# Editing a minibinder against an ArsR family regulator

The target is an ArsR family transcriptional regulator from Actinomycetes.

Target sequence: MPGTSETAPSDTVSEPCLRGDAALARAFTFLGKRWNAVLLGVLGRRPSGFRELSRAIGRISDSVLSERLAELTRAGLIARTVDEGPPVSVSYALTDCGRALMPALEQISQWAQENLPSEGRRQAGE

Starting binder: GLTPAQLKARASRLVRELRIEFLRAQQRVPDLDELYAAFQDFLKYAIEVLEAPRPSPRLARRFERAVRRFERAAQ

However plausible they look, the structures and binding effects here were all computed, not measured.

## The far end of helix 2

The first variant made two edits in the binder's helix 2, D41E and L50M. D41 had no stable target contact, while L50 rested against target D21 and A22. The variant was predicted to bind more tightly than the starting design and became the current lead. M50 kept both contacts and added target L18, binder A9 met target T12, and E41 stayed clear. Methionine's longer, flexible side chain plausibly reached more hydrophobic surface, though neither edit was tested alone.

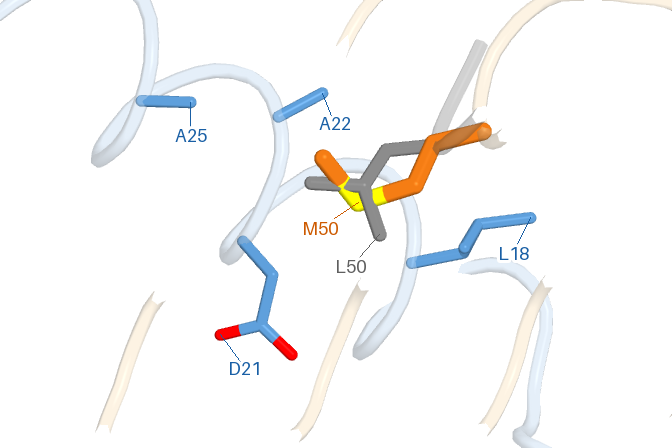
L50M beside target L18, D21, A22 and A25, with the old side chain gray, the new one orange and target residues blue. Dashes in these pictures mark polar contacts in a single prediction; a bond that most other predictions lack is treated as absent in the text.

A52S changed a loop residue just past helix 2 that had no lasting target contact. This variant was expected to bind about as tightly as the current lead, which stayed in place. Serine found no partner either, so its added hydroxyl probably mattered little.

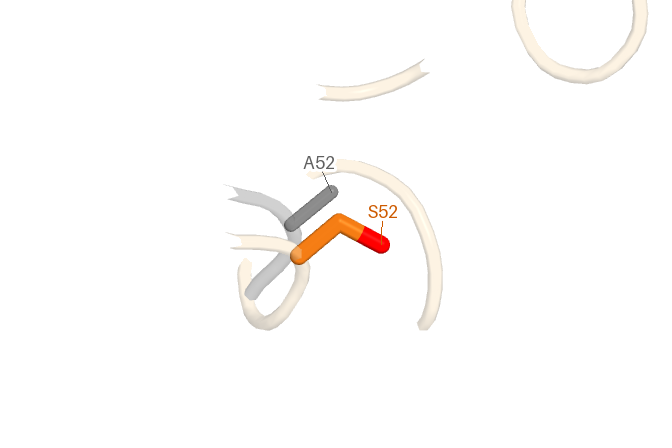
A52S, with no target residue near enough to draw.

## Helix 2 and the target's G32 to R34 stretch

Next came V15T, Y36E, I47V and E51R together. In helix 1, V15 touched target L24 and A25. In helix 2, Y36 lay across target G32, K33 and R34, I47 met target A25 and R26, and E51 formed a salt bridge with that arginine. With these edits, predicted recognition deteriorated sharply, and the variant was dropped. No reliable bound structure emerged. Losing hydrophobic surface and placing a positive charge opposite target R26 could both have hurt.

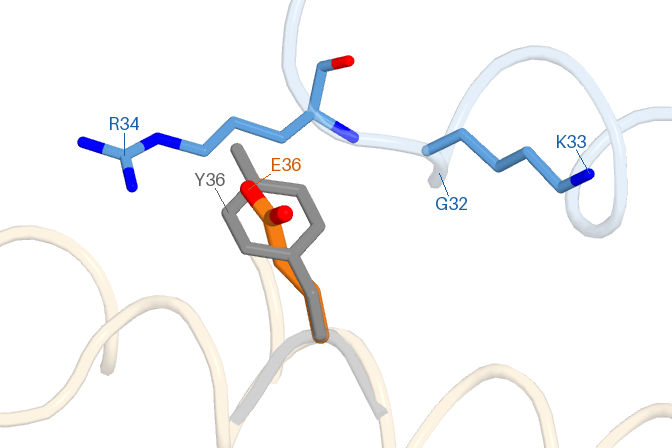
Y36E overlaid on the earlier design's pose, beside target G32, K33 and R34.

D33E and Y36F altered that same tyrosine and a helix 2 aspartate that paired with target R34. Predicted binding strength fell steeply, and neither edit was kept. The binder could not be placed with confidence, so contacts offered no explanation. Both edits look conservative, but a longer acid can misalign a salt bridge, and phenylalanine lacks tyrosine's polar hydroxyl.

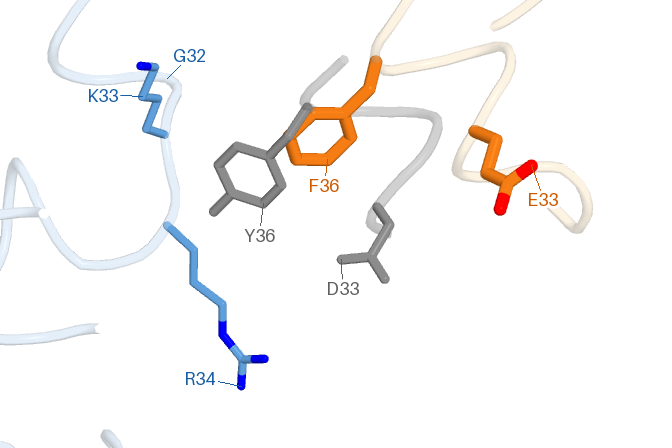
Y36F and D33E beside target G32, K33 and R34.

Y36R and E51D replaced the ring lying over target G32 to R34 and shortened the acid paired with target R26. This variant was predicted to bind far less tightly than the current lead and was discarded. Its position on the target was uncertain. Arginine may have been repelled by target K33 and R34, and aspartate may have fallen short of its partner.

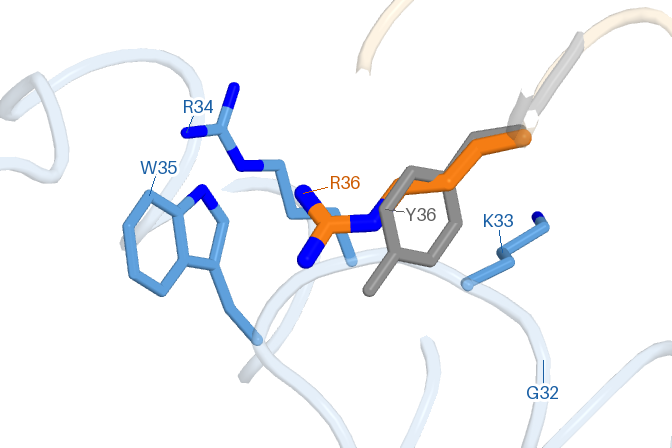
Y36R overlaid on the earlier design's pose, beside target G32, K33, R34 and W35.

## Helix 1 and the connecting loop

R16S and R19W replaced two helix 1 arginines. R16 leaned on target D21 and formed a salt bridge with it, while R19 touched target L24 and F28. This variant was expected to bind less tightly than the current lead and was set aside. S16 only grazed target L24, W19 met target F28 and L31, and the binder shifted. Its V15 gained target F28, but its A9, L23 and F39 lost target T12, W111 and F28, respectively. The missing salt bridge, the bulky indole or both may have unseated it.

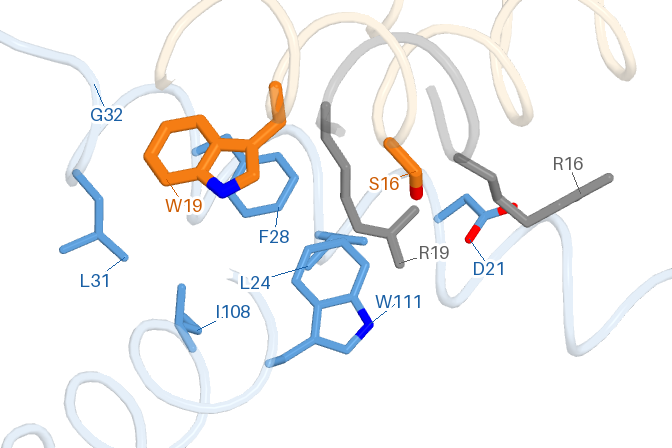
R19W and R16S among target residues including D21, L24, F28, L31 and W111.

Another variant combined S12N, Q26R, P30A and D33E. S12 was hydrogen-bonded to target D21 and D33 paired with target R34, whereas Q26 in helix 1 and P30 in the loop had no regular partners. Once these edits were made, modelled recognition worsened greatly, so none was kept. There was no trustworthy complex to inspect. D33E had now appeared in two large losses, which made it a suspect, although it was never isolated.

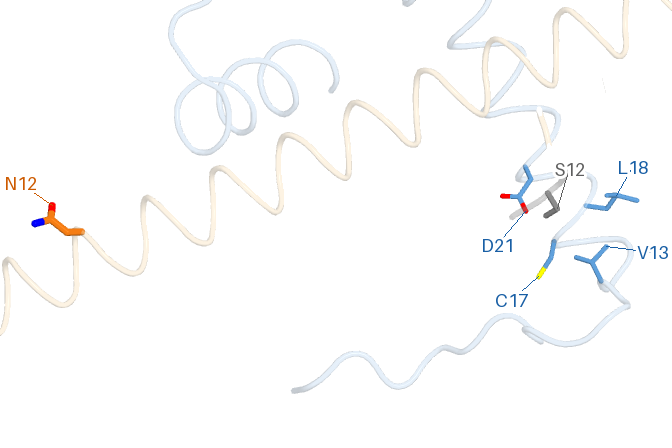
S12N overlaid on the earlier design's pose, beside target V13, C17, L18 and D21.

F22L alone replaced a helix 1 ring that sat on target G32. Computed binding strength dropped sharply, and the current lead kept F22. No dependable pose was found. Glycine leaves backbone exposed for a flat ring to cover, and leucine may have covered it poorly in this particular sequence background.

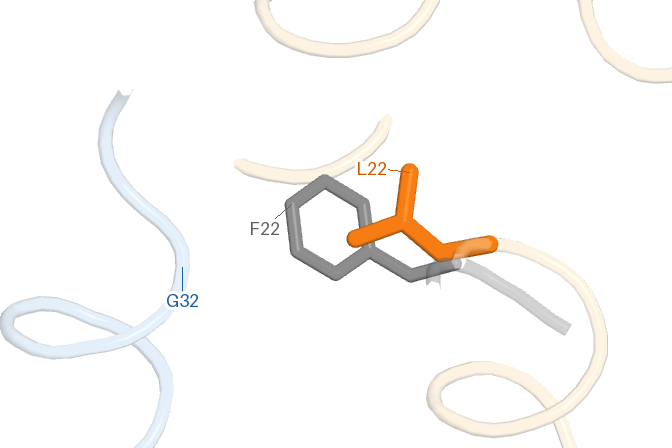
F22L beside target G32.

V29I enlarged a loop residue with no consistent target contact. The variant was predicted to bind less tightly than the current lead and was not retained. I29 also stayed off the target, while binder S12 gained a contact with target V13. These contacts did not explain the loss.

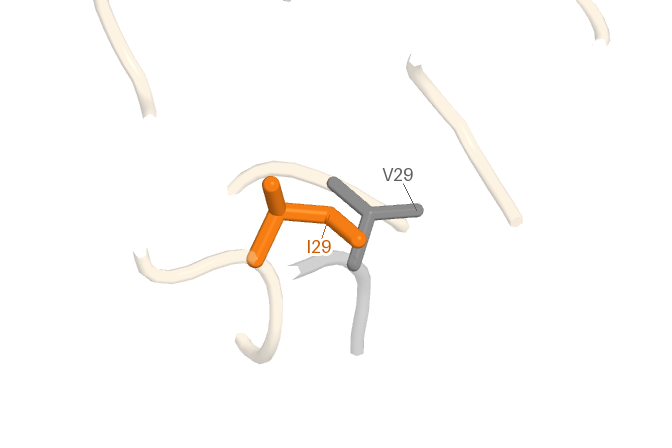
V29I, with no target residue close enough to show.

R19A trimmed the helix 1 arginine lying against target L24 and F28. This variant was expected to bind more tightly than the current lead and replaced it. A19 touched only target F28. A small, helix-favoring residue may have suited this hydrophobic patch better than a long, charged one, which would also fit the shift seen in the tryptophan variant.

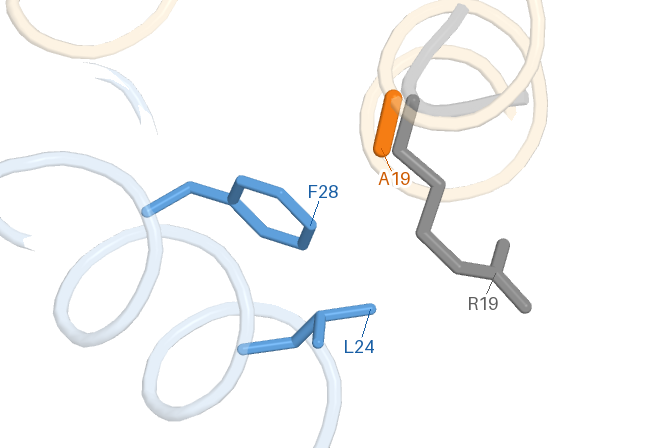
R19A beside target L24 and F28.

## The middle of helix 2 and the target's F28 region

A9Y, R13Y, V29L and Q40L came together. A9 in helix 1 touched target D11, T12 and V13, while binder R13 and V29 had no stable partners. Q40 in helix 2 was hydrogen-bonded to the backbone of target F28 and G32 and touched target K33. With these edits, predicted recognition deteriorated badly, and the variant was rejected. Y9 retained only target V13, binder Y13 and L29 stayed clear, and R16 lost its packing against target D21. L40 touched target T29 and K33, but its side chain could not form hydrogen bonds. That loss and crowding at position 9 were the likeliest causes.

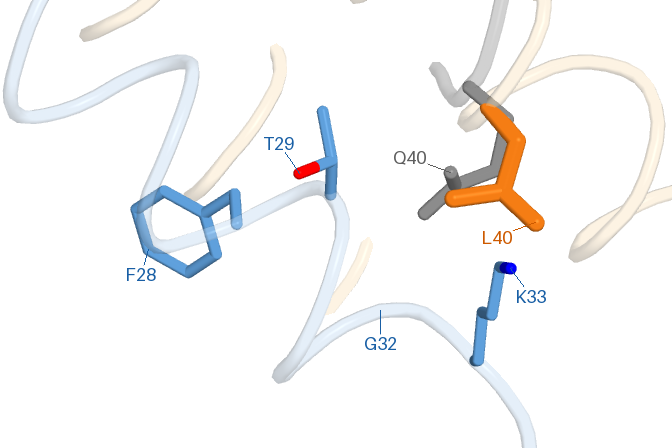
Q40L beside target F28, T29, G32 and K33.

The next edits were P30S, Q40D, L43V and M50L. P30 lay off the interface, Q40 made those backbone hydrogen bonds, L43 sat against target A25, F28 and T29, and M50 covered target L18, D21 and A22. Predicted binding strength shrank, leaving the current lead unchanged. S30 stayed clear, D40 merely brushed target T29 and K33, V43 kept leucine's partners, and L50 lost target L18. Aspartate is shorter than glutamine and lacks its donor group, which probably contributed alongside the reduced reach at position 50.

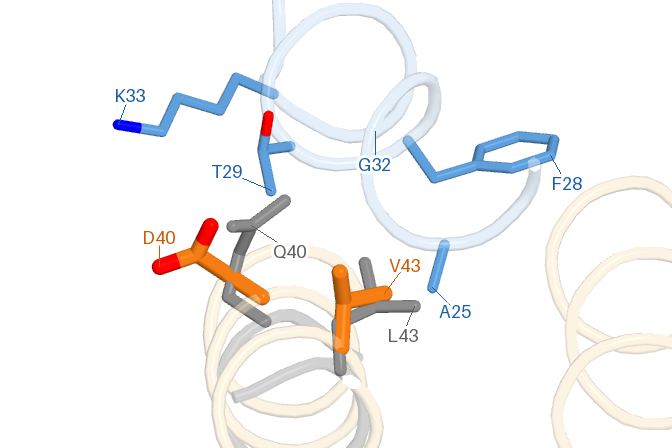
L43V and Q40D beside target A25, F28, T29, G32 and K33.

R16G, L32S, F39M and L43V followed. R16 paired with target D21, L32 in helix 2 had no steady partner, F39 touched target F28, and L43 spanned target A25, F28 and T29. The variant was predicted to bind much less tightly than the current lead and was dropped. G16 and S32 only grazed target L24 and R34, respectively. M39 kept target F28, but V43 held only target T29. Binder P30 and D31 gained polar contacts with target R34, while K8 and A9 lost target L18, T12 and V13. Glycine removed a salt bridge and may also have loosened helix 1.

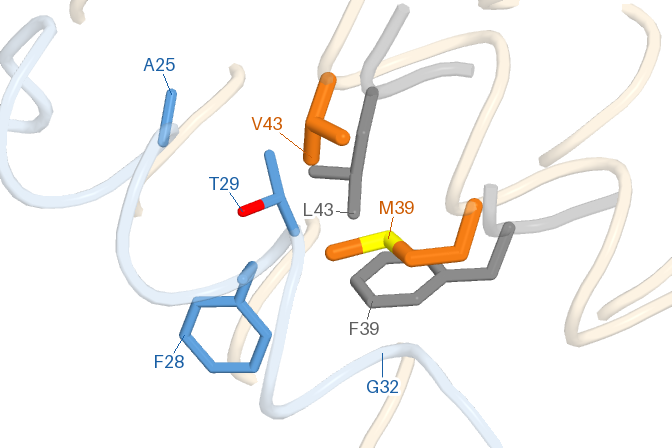
L43V and F39M beside target A25, F28, T29 and G32.

R16Y and L43Y put tyrosines in place of the arginine paired with target D21 and the leucine on target A25, F28 and T29. This variant was expected to bind far more weakly than the current lead and was not kept. It gave no convincing bound structure. Tyrosine cannot reproduce that salt bridge, and its ring may have been too large at position 43.

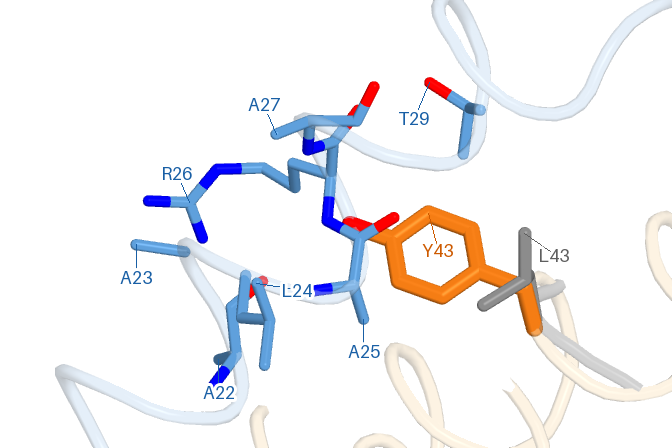
L43Y overlaid on the earlier design's pose, near target residues including A25, R26 and T29.

## Around target D21 and R34

S12N and L32K changed the serine hydrogen-bonded to target D21 and a leucine with no stable target contact. With both made, predicted recognition declined, and the current lead stood. N12 kept the hydrogen bond and K32 skimmed target R34, but binder K8 lost target L18, and A9 lost target T12 and V13. The larger asparagine may have nudged the start of helix 1 away.

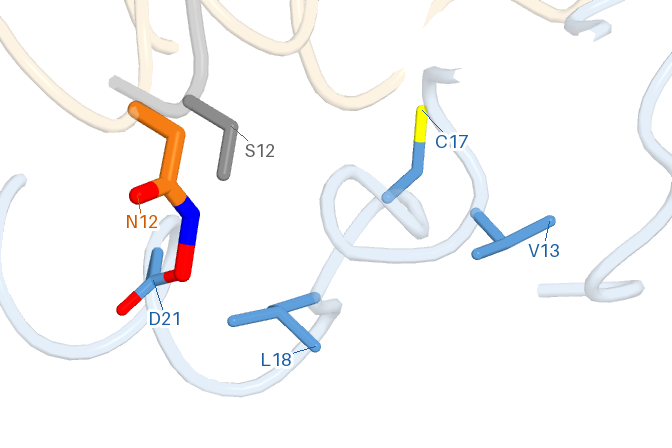
S12N beside target V13, C17, L18 and D21.

F22L, R28Y, L32K and A52S were then combined. F22 sat on target G32, while R28 in helix 1, L32 and A52 had no regular target contacts. Predicted binding strength grew, and this variant became the current lead. L22 still touched target G32, K32 settled against target R34, and binder R13 gained a hydrogen bond to the backbone of target S10. Y28 and S52 stayed clear.

No single edit could take the credit. Earlier, F22L alone had brought a large predicted loss, A52S had been neutral, and L32K had been part of a losing pair. Their effects apparently depended on context, perhaps including R19A, one helical turn from position 22.

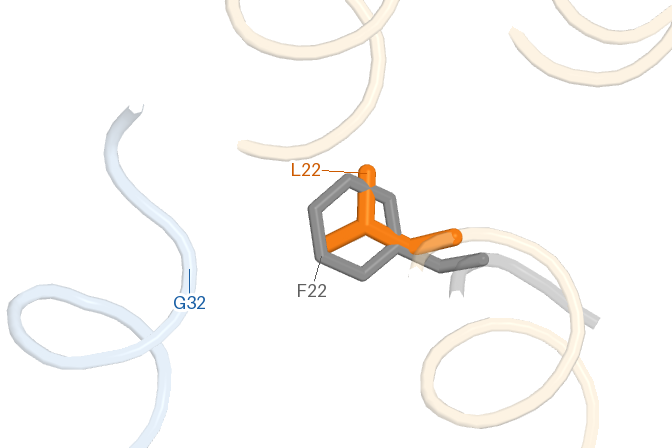
F22L next to target G32.

Y36D replaced the ring spanning target G32, K33 and R34. The variant was predicted to bind less tightly than the current lead, so Y36 stayed. D36 barely reached target G32 and R34, and both F39's packing and Q40's hydrogen bond to target G32 disappeared. A complementary charge apparently could not make up for the ring's broad contact.

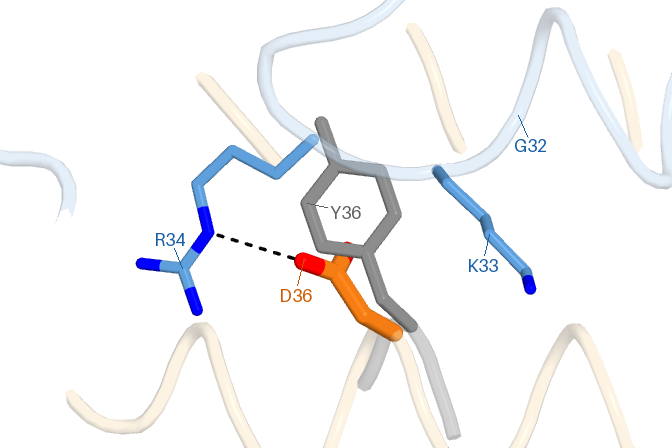
Y36D beside target G32, K33 and R34.

## The whole interface

The best design carried R19A, F22L, R28Y, L32K, D41E, L50M and A52S. It was predicted to bind far better than the starting binder, with a confidently modelled interface.

Final binder: GLTPAQLKARASRLVRELAIELLRAQQYVPDKDELYAAFQEFLKYAIEVMESPRPSPRLARRFERAVRRFERAAQ

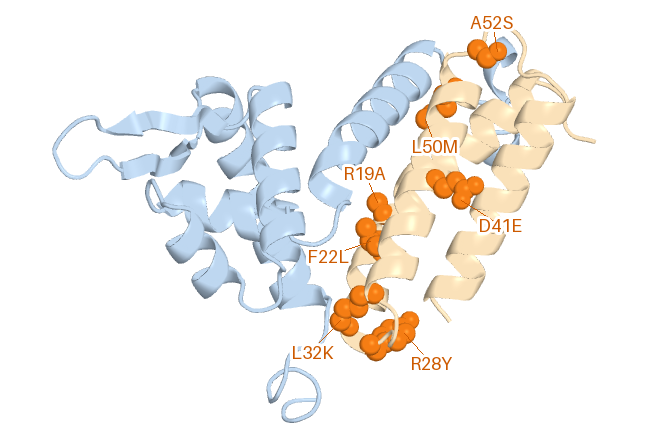
The final complex, with the target pale blue, the binder pale orange and side chains that differ from the start as orange spheres.

The predictions favor a binder that covers the target's L18 to G32 stretch with well-fitted hydrophobic side chains: V15, F39, L43, I47 and a long, flexible M50. They favor a small residue at binder position 19, and probably at 9 and 12. Tyrosine looks preferable at 36, since every variant replacing it fared worse, though only Y36D was tested alone. Binder I20 and L23 also touch target W111, but were never varied.

Around that core, the favored designs keep binder R16, D33 and E51 opposite target D21, R34 and R26, respectively, with Q40 hydrogen-bonding to the target backbone. The predictions disfavor variants that disturb those pairings or add large rings at binder positions 9, 19 or 43, although that evidence comes from combined edits. They support leucine at position 22 only in the company of the other retained edits.